# Fitting a minibinder to a nucleoside diphosphate kinase regulator

A binder at this site faces a mixed surface. Aromatic and aliphatic side chains lie beside arginines, threonine hydroxyls and loop backbone, so it must cover greasy patches while compensating any polar groups it takes out of water. The target is the nucleoside diphosphate kinase regulator from Polyangia, and the design is a 64-residue minibinder. All structures and outcomes here are model predictions, not experimental results.

Target sequence: MSSPPIVVSVEDRDRLSRLIEQTATAIAESLEVELDRARVLPSHDVPPNVVVMNSDIEYEDTTTGQRRRVRLVYPSDANTTDGRISVLAPLGCALLGLQVGHEIDWRMPGGVRRLRVLGVTPPARKED

Starting binder: SREEDVELFKDQEEALIENGVKPGFISPEEAERKLEKAYENVKGDPKAEQYYKSLKARIEALKQ

A model of the two together, with the target as the first chain:
């Protein structure tokens, strides 16, 4: 991808780096490139409208107006039935680090779909 | 929307195999259970059935 650097939290960067080291797929290599150029921030400094790990994302197909809600998760937490999509699957990888209003292309057998992020709900914070 | 559901099914279950089962994070048996559950959402679609059969065979090969 030749878009601007994504924003990621320190915690997400660290955990994603470990995942990538243990995974040998083209998507993992692509994600590694994005993480190497990412703007890394403390979790509390990441804007709430940015897609981070474990956030809920509402997006729309800009051609049809159809909307879908998904949660971006690590692979072991993925569950298609519950809308939890893996960061190491094509859509999940493309969503990481986007913000509300950003668009991506999603390549499907019937053609390329243009998706726009409508909303991001950050994960619940853990209390110390 | 149906096309989206089928393609999400394929992409997510394929990722589970490549990034979960092969590295050893998830057993082939657990991946098969997840595949069966996910397939119910798209059952009846000919393309989904084609994907399902291929994905199931890949998981079986990893059970050794």

Each candidate adds one mutation to the incumbent, the best design so far, and is compared with it.

## Asp11Leu

Problem: Asp11, in the binder's first helix, rests against the target's Pro90. If Asp11Leu were adopted, would it be worth keeping?

Solution: No, predicted binding declines, and the starting design stays. The candidate has no reliable placement on the target. Leucine might seem a natural neighbour for proline, but this position may need a polar group.

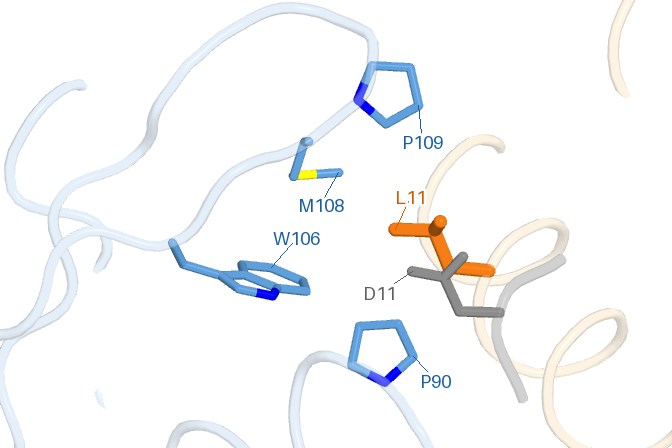
Asp11Leu near target Pro90 and Trp106, with the old side chain gray, the new one orange and target residues blue. Here and below, any dashes link polar atoms that lie close in one sampled model; the text follows the consensus of the predictions, so the two can differ.

## Glu13Arg

Problem: The binder's Glu13, also in the first helix, hydrogen-bonds to target Thr80. Could Glu13Arg boost affinity?

Solution: No, it is expected to reduce it, and is dropped. No trustworthy complex emerges. Arginine reverses the charge and cannot accept a hydrogen bond from a threonine hydroxyl, either of which may matter.

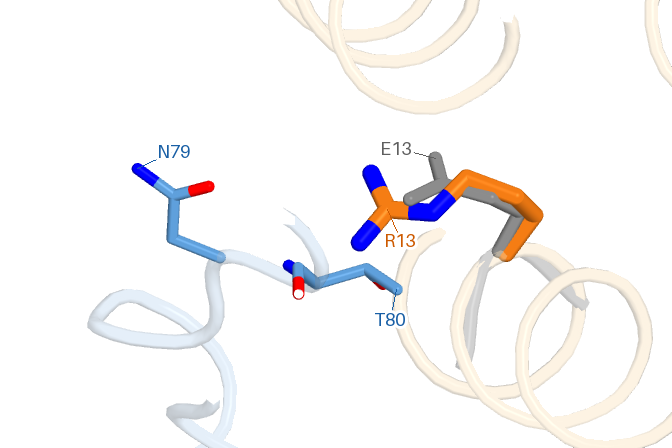
Glu13Arg, laid onto the earlier design's pose, near target Asn79 and Thr80.

## Lys37Glu

Problem: Lys37, in the binder's second helix, leans on target Thr81. Is the Lys37Glu variant predicted to bind more strongly?

Solution: Yes, it appears to, and it becomes the incumbent. The glutamate only grazes Thr81, so the contacts do not explain the gain.

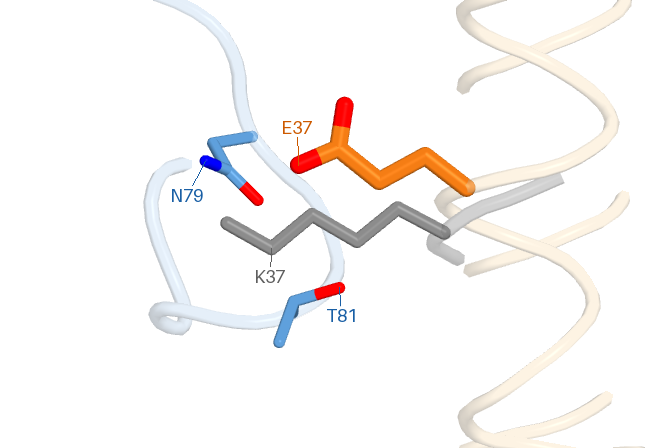
Lys37Glu beside target Asn79 and Thr81.

## Gln12Ala

Problem: The binder's Gln12, in the first helix, lies against target Ile85 and hydrogen-bonds to the backbone of target Arg84 and Ser86. Would Gln12Ala be worth adopting?

Solution: No, predicted binding falls steeply, so glutamine stays. The candidate's position on the target is uncertain. A methyl group has neither glutamine's reach nor its amide, which probably leaves the target's strand without a partner.

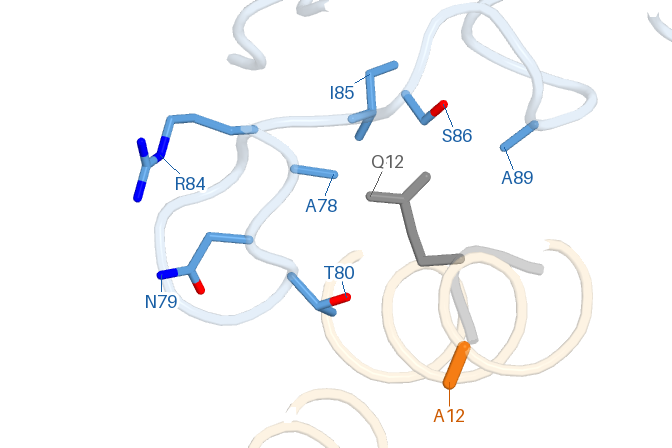
Gln12Ala, laid onto the earlier design's pose, near target Arg84, Ile85 and Ser86.

## Asp11Glu

Problem: The binder's Asp11 still sits against target Pro90. Could Asp11Glu raise affinity?

Solution: Yes, it likely does in the model, and it joins Lys37Glu in the incumbent. Glu11 keeps Pro90, contacts and hydrogen-bonds to target Trp106, and bonds to the backbone of target Leu91. The extra methylene seems to bring the carboxylate within reach of these donors. Nearby, binder Gln12 gains contact with target Thr80 but gives up its bond to Arg84.

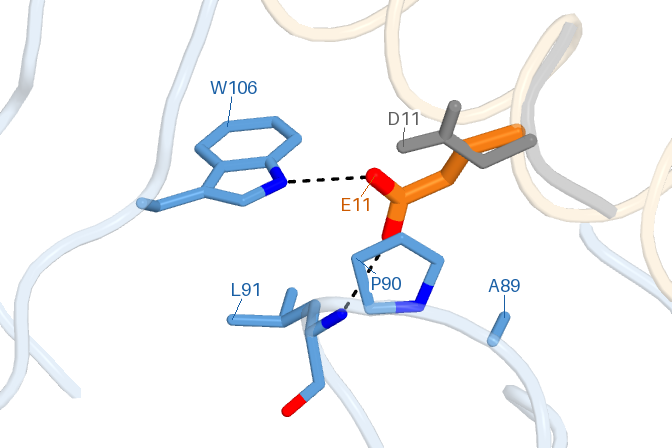
Asp11Glu among target Pro90, Leu91 and Trp106.

## Phe25Leu

Problem: Phe25, in the binder's connecting loop, covers Leu19 and Gln22 of a target helix. Is Phe25Leu predicted to bind more tightly?

Solution: Yes, it appears to, and it is carried forward. Leu25 retains only Gln22, but binder Asn19, Pro23 and Asn41 gain contacts with target Thr25, Thr23 and Thr81, respectively. A smaller hydrophobic side chain may let its neighbours settle closer.

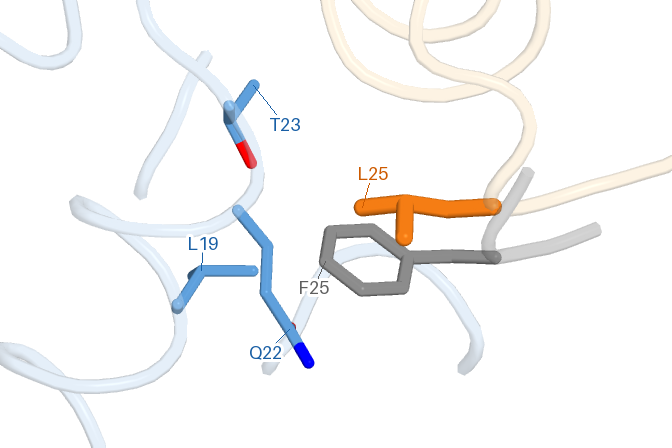
Phe25Leu beside target Leu19, Gln22 and Thr23.

## Glu11Asp

Problem: The binder's Glu11 touches target Pro90 and Trp106, and hydrogen-bonds to Trp106 and the Leu91 backbone. If Glu11Asp were made in this incumbent, would it be worth keeping?

Solution: No, predicted binding declines, and glutamate remains. Aspartate reaches only Pro90. Since the charge is unchanged, the result suggests that length matters for making those hydrogen bonds.

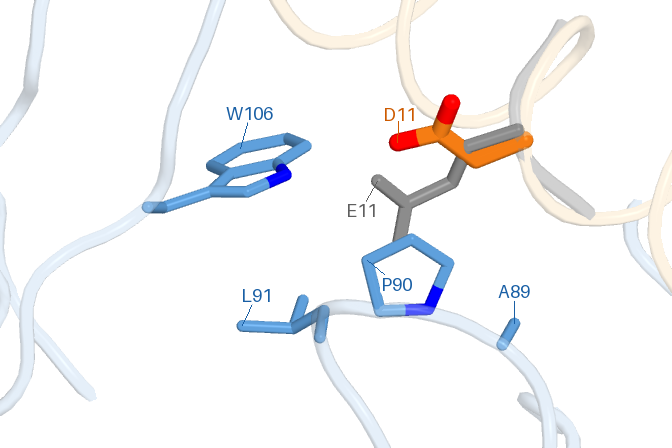
Glu11Asp among target Pro90, Leu91 and Trp106.

## Gln12Pro

Problem: The binder's Gln12 now nestles against target Thr80 and Ile85 and bonds to the Ser86 backbone. Could Gln12Pro strengthen binding?

Solution: No, it is expected to weaken it greatly, and is discarded. No dependable binding arrangement is found. Proline removes the side-chain amide and, having no backbone NH, may also distort the helix.

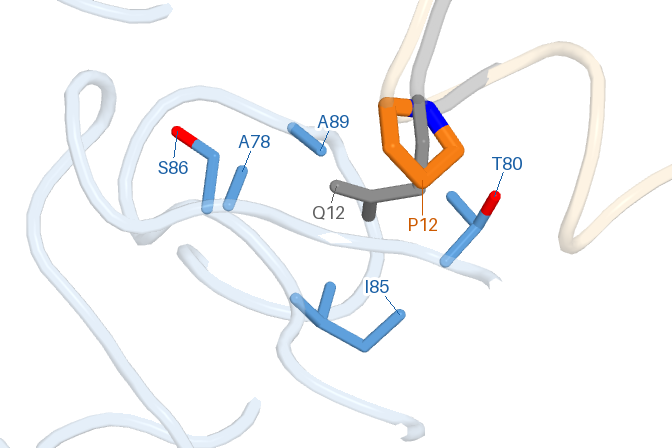
Gln12Pro near target Thr80, Ile85 and Ser86.

## Glu4Gln

Problem: Glu4, early in the binder's first helix, forms a salt bridge with target Arg68 and touches Trp106 and Met108, but lies near the target's similarly charged Asp61. Is Glu4Gln predicted to bind more strongly?

Solution: No, it appears comparable, so the incumbent stands. Gln4 keeps the packing and hydrogen-bonds to Asp61. Relief from repulsion plausibly offsets the lost salt bridge.

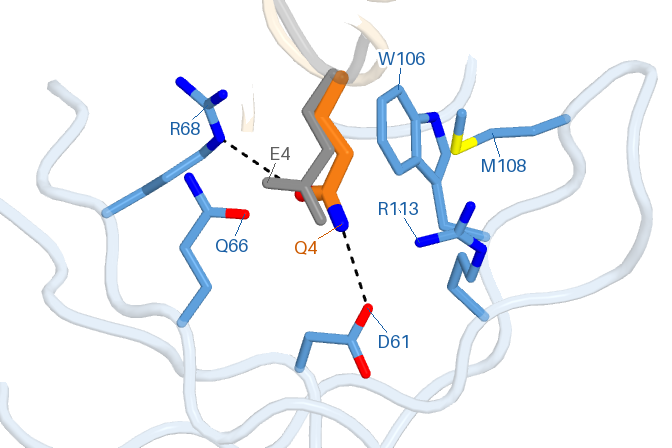
Glu4Gln among target Asp61, Arg68, Trp106 and Met108.

## Glu18Tyr

Problem: Glu18, in the binder's first helix, only brushes target Thr25. Would Glu18Tyr be worth adopting?

Solution: No, computed binding declines, and the mutation is left behind. Tyrosine is just as distant a neighbour of Thr25, and the contacts offer no reason for the loss.

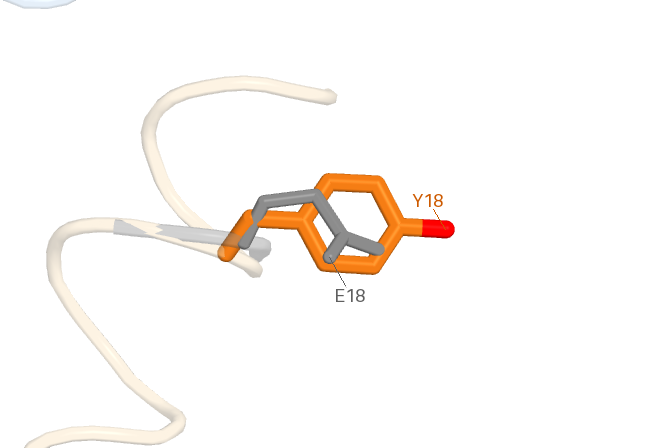
Glu18Tyr, with no target residue close enough to be drawn.

## Gln12Val

Problem: The binder's Gln12 combines packing against target Thr80 and Ile85 with a bond to the Ser86 backbone. Could Gln12Val boost affinity?

Solution: No, the model points to a large drop, and glutamine is retained. Valine touches target Ala78, Thr80 and Ile85 but makes no hydrogen bond. Packing alone apparently cannot replace the amide, and valine's branching also suits helices poorly.

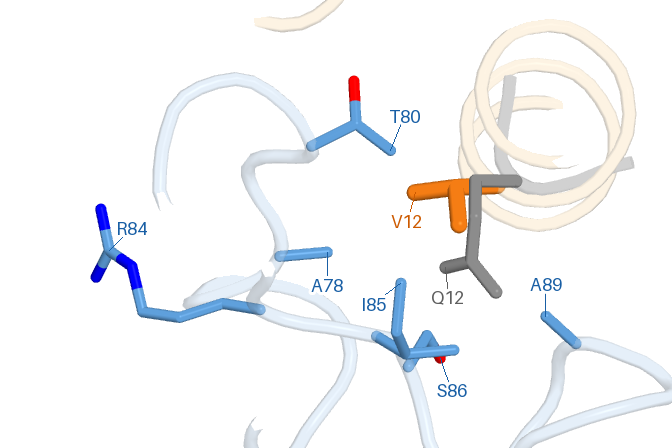
Gln12Val among target Ala78, Thr80, Ile85 and Ser86.

## Glu3Phe

Problem: Glu3, near the binder's N-terminus, rests on target Met108. Is Glu3Phe predicted to bind more tightly?

Solution: No, it appears about level, and the incumbent is unchanged. The ring spreads over target Met108, Pro109 and Arg113. Added contact at this edge may be worth no more than the charge it replaces.

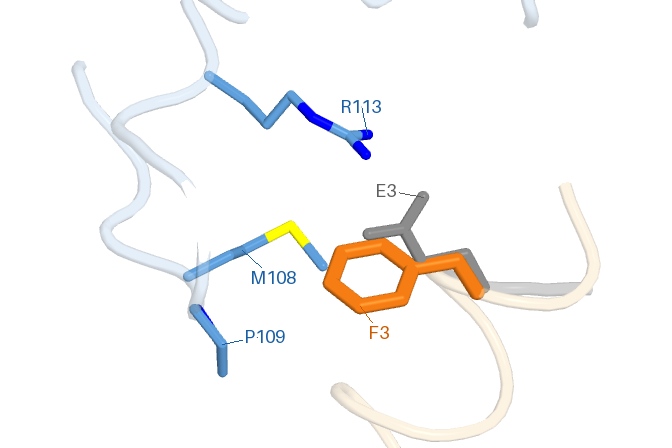
Glu3Phe against target Met108, Pro109 and Arg113.

## Asn19Leu

Problem: Asn19, late in the binder's first helix, fits among target Thr23, Thr25 and Leu88, hydrogen-bonding to Thr25 and the Leu88 backbone. If Asn19Leu were adopted, would it be worth keeping?

Solution: No, predicted binding declines sharply, so asparagine stays. Leucine still touches Thr23 and Leu88, but the hydrogen bonds vanish, and the binder's Pro23 and Leu25 lose their hold on the target helix. The amide probably fixes this end of the interface in place.

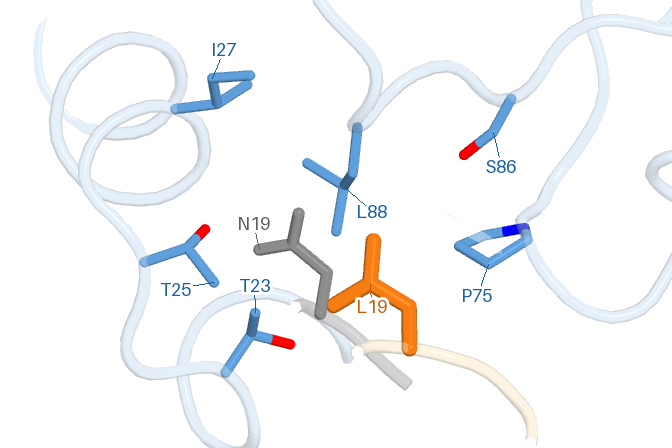
Asn19Leu among target Thr23, Thr25 and Leu88.

## Glu11Arg

Problem: The binder's Glu11 sits by target Pro90, accepting hydrogen bonds from Trp106 and the Leu91 backbone. Could Glu11Arg raise affinity?

Solution: No, it likely lowers it in the model, and is set aside. Arginine touches Trp106 but bonds to the backbone of target Arg107 instead, while binder Glu4 and Leu8 lose contact with Trp106. A side chain that donates hydrogen bonds seems unable to stand in for an acceptor here.

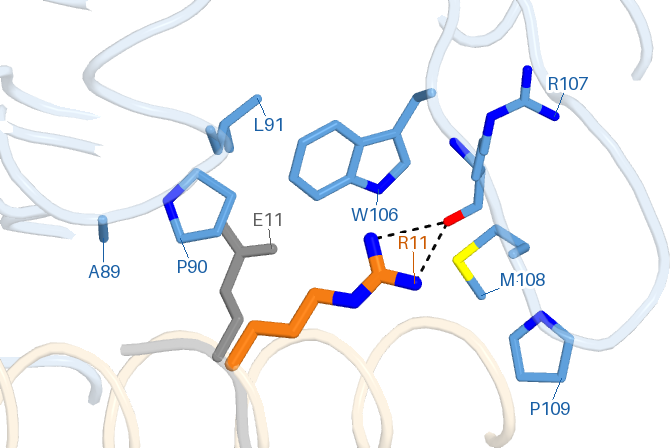
Glu11Arg near target Leu91, Trp106 and Arg107.

## Gln12Leu

Problem: The binder's Gln12 reaches past target Thr80 and Ile85 to bond with the Ser86 backbone. Is Gln12Leu predicted to bind more strongly?

Solution: No, it appears to bind far more weakly, and is rejected. The model cannot place it with confidence. Leucine is close to glutamine in size and comfortable in helices, so the missing amide is the likeliest fault, as it is for alanine, proline and valine.

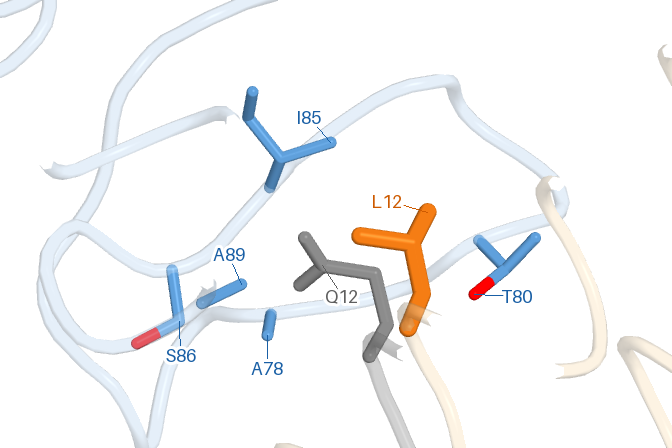
Gln12Leu near target Thr80, Ile85 and Ser86.

## Leu25Glu

Problem: Leu25, in the binder's loop, lies against target Gln22. Would Leu25Glu be worth adopting?

Solution: No, predicted binding declines, and leucine remains. Glutamate makes no lasting contact with the target, and binder Pro23 slips off target Thr23. The carboxylate probably prefers water, whereas both phenylalanine and leucine stay on the target's surface.

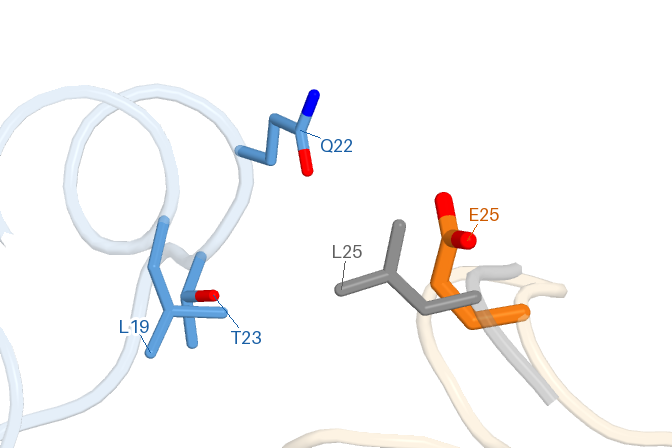
Leu25Glu near target Leu19, Gln22 and Thr23.

## Asn19Pro

Problem: The binder's Asn19 hydrogen-bonds to target Thr25 and the Leu88 backbone, and also touches Thr23. Could Asn19Pro strengthen binding?

Solution: No, a large loss is expected, and the incumbent holds. Proline touches Thr25 and Leu88 without bonding to either. As with leucine, losing the amide is the probable cause, perhaps compounded by strain in the helix.

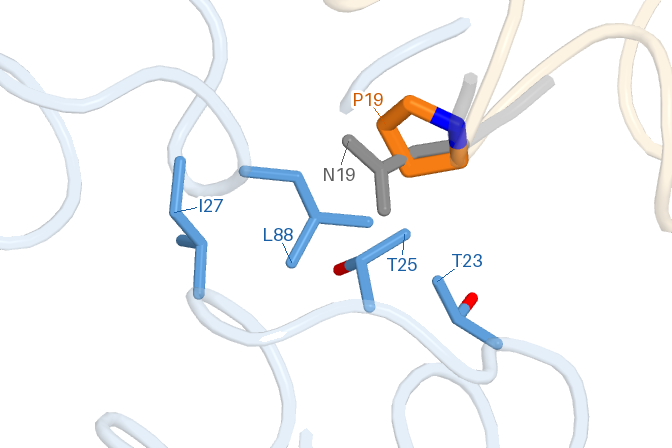
Asn19Pro among target Thr23, Thr25 and Leu88.

## Ala38Asp

Problem: Ala38, in the binder's second helix, scarcely reaches target Thr80 and Thr81. Is Ala38Asp predicted to bind more tightly?

Solution: Yes, it appears to, and it becomes the incumbent. Aspartate sits against target Asn79 and Thr80 and hydrogen-bonds to the side chains and backbone of Thr80 and Thr81. This loop's hydroxyl and NH groups seem well arranged to cradle a short carboxylate. Binder Glu11 stops packing against target Trp106 but keeps its hydrogen bond there.

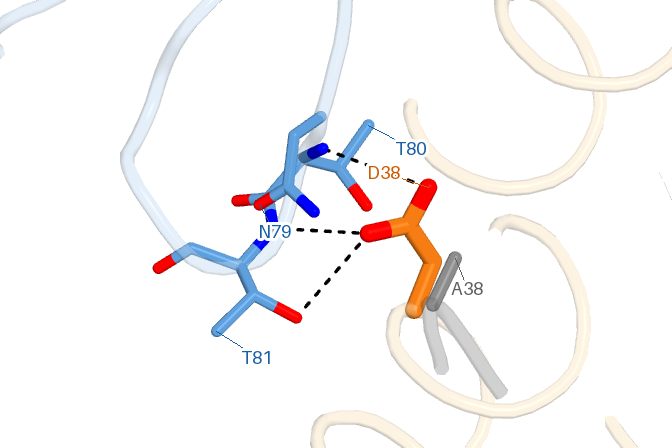
Ala38Asp beside target Asn79, Thr80 and Thr81.

## Glu11Leu

Problem: The binder's Glu11 touches target Pro90 and bonds to Trp106 and the Leu91 backbone. If Glu11Leu were adopted, would it be worth keeping?

Solution: No, predicted binding falls steeply, so glutamate stays. Leucine lies against target Trp106 and Pro109 with no hydrogen bonds, and binder Glu3 loses its contacts with target Met108 and Arg113. Alongside the aspartate and arginine results, this suggests that the position needs an acceptor of the right length, however greasy its surroundings.

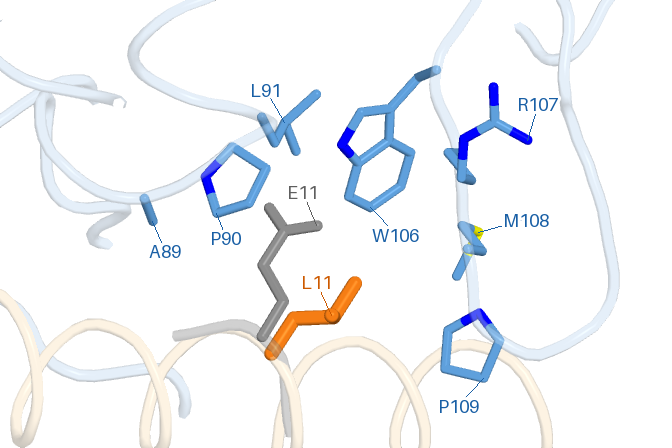
Glu11Leu near target Pro90, Leu91, Trp106 and Pro109.

## What this target asks of a binder

The best design is Asp11Glu/Phe25Leu/Lys37Glu/Ala38Asp. It is predicted to bind far better than the starting design, with a confidently modelled interface.

Final binder: SREEDVELFKEQEEALIENGVKPGLISPEEAERKLEEDYENVKGDPKAEQYYKSLKARIEALKQ

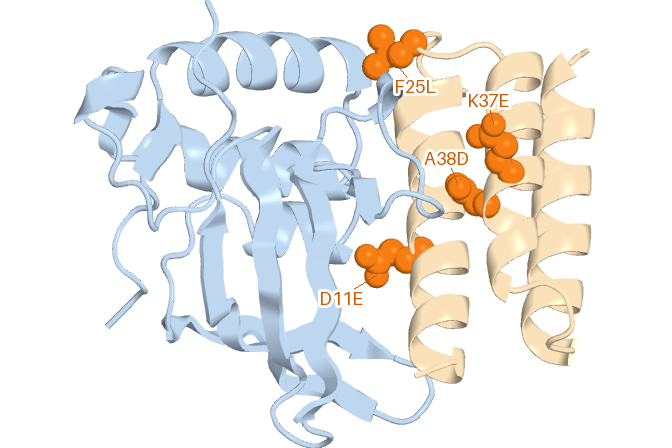
The whole final complex, with the target pale blue, the binder pale orange and side chains that differ from the start as orange spheres.

The predictions favor polar side chains that reach the target's backbone. On the binder's first helix, these are glutamate at 11 for target Leu91 and Trp106, glutamine at 12 for target Ser86, and asparagine at 19 for target Thr25 and Leu88. On the second helix, they favor aspartate at 38 for the target's Thr80 and Thr81, and glutamate over lysine at 37, which in the final complex bonds to target Asn79. In the binder's loop, leucine at 25 is preferred to a larger ring or a charge.

The binder's acidic N-terminal stretch pairs with target Arg68 and Arg113, though positions 3 and 4 each tolerate the uncharged replacement tried. The predictions count against arginine at binder positions 11 or 13, a shorter acid at 11 and tyrosine at 18. Above all, they discourage trading the hydrogen bonds at 11, 12 and 19 for nonpolar contact.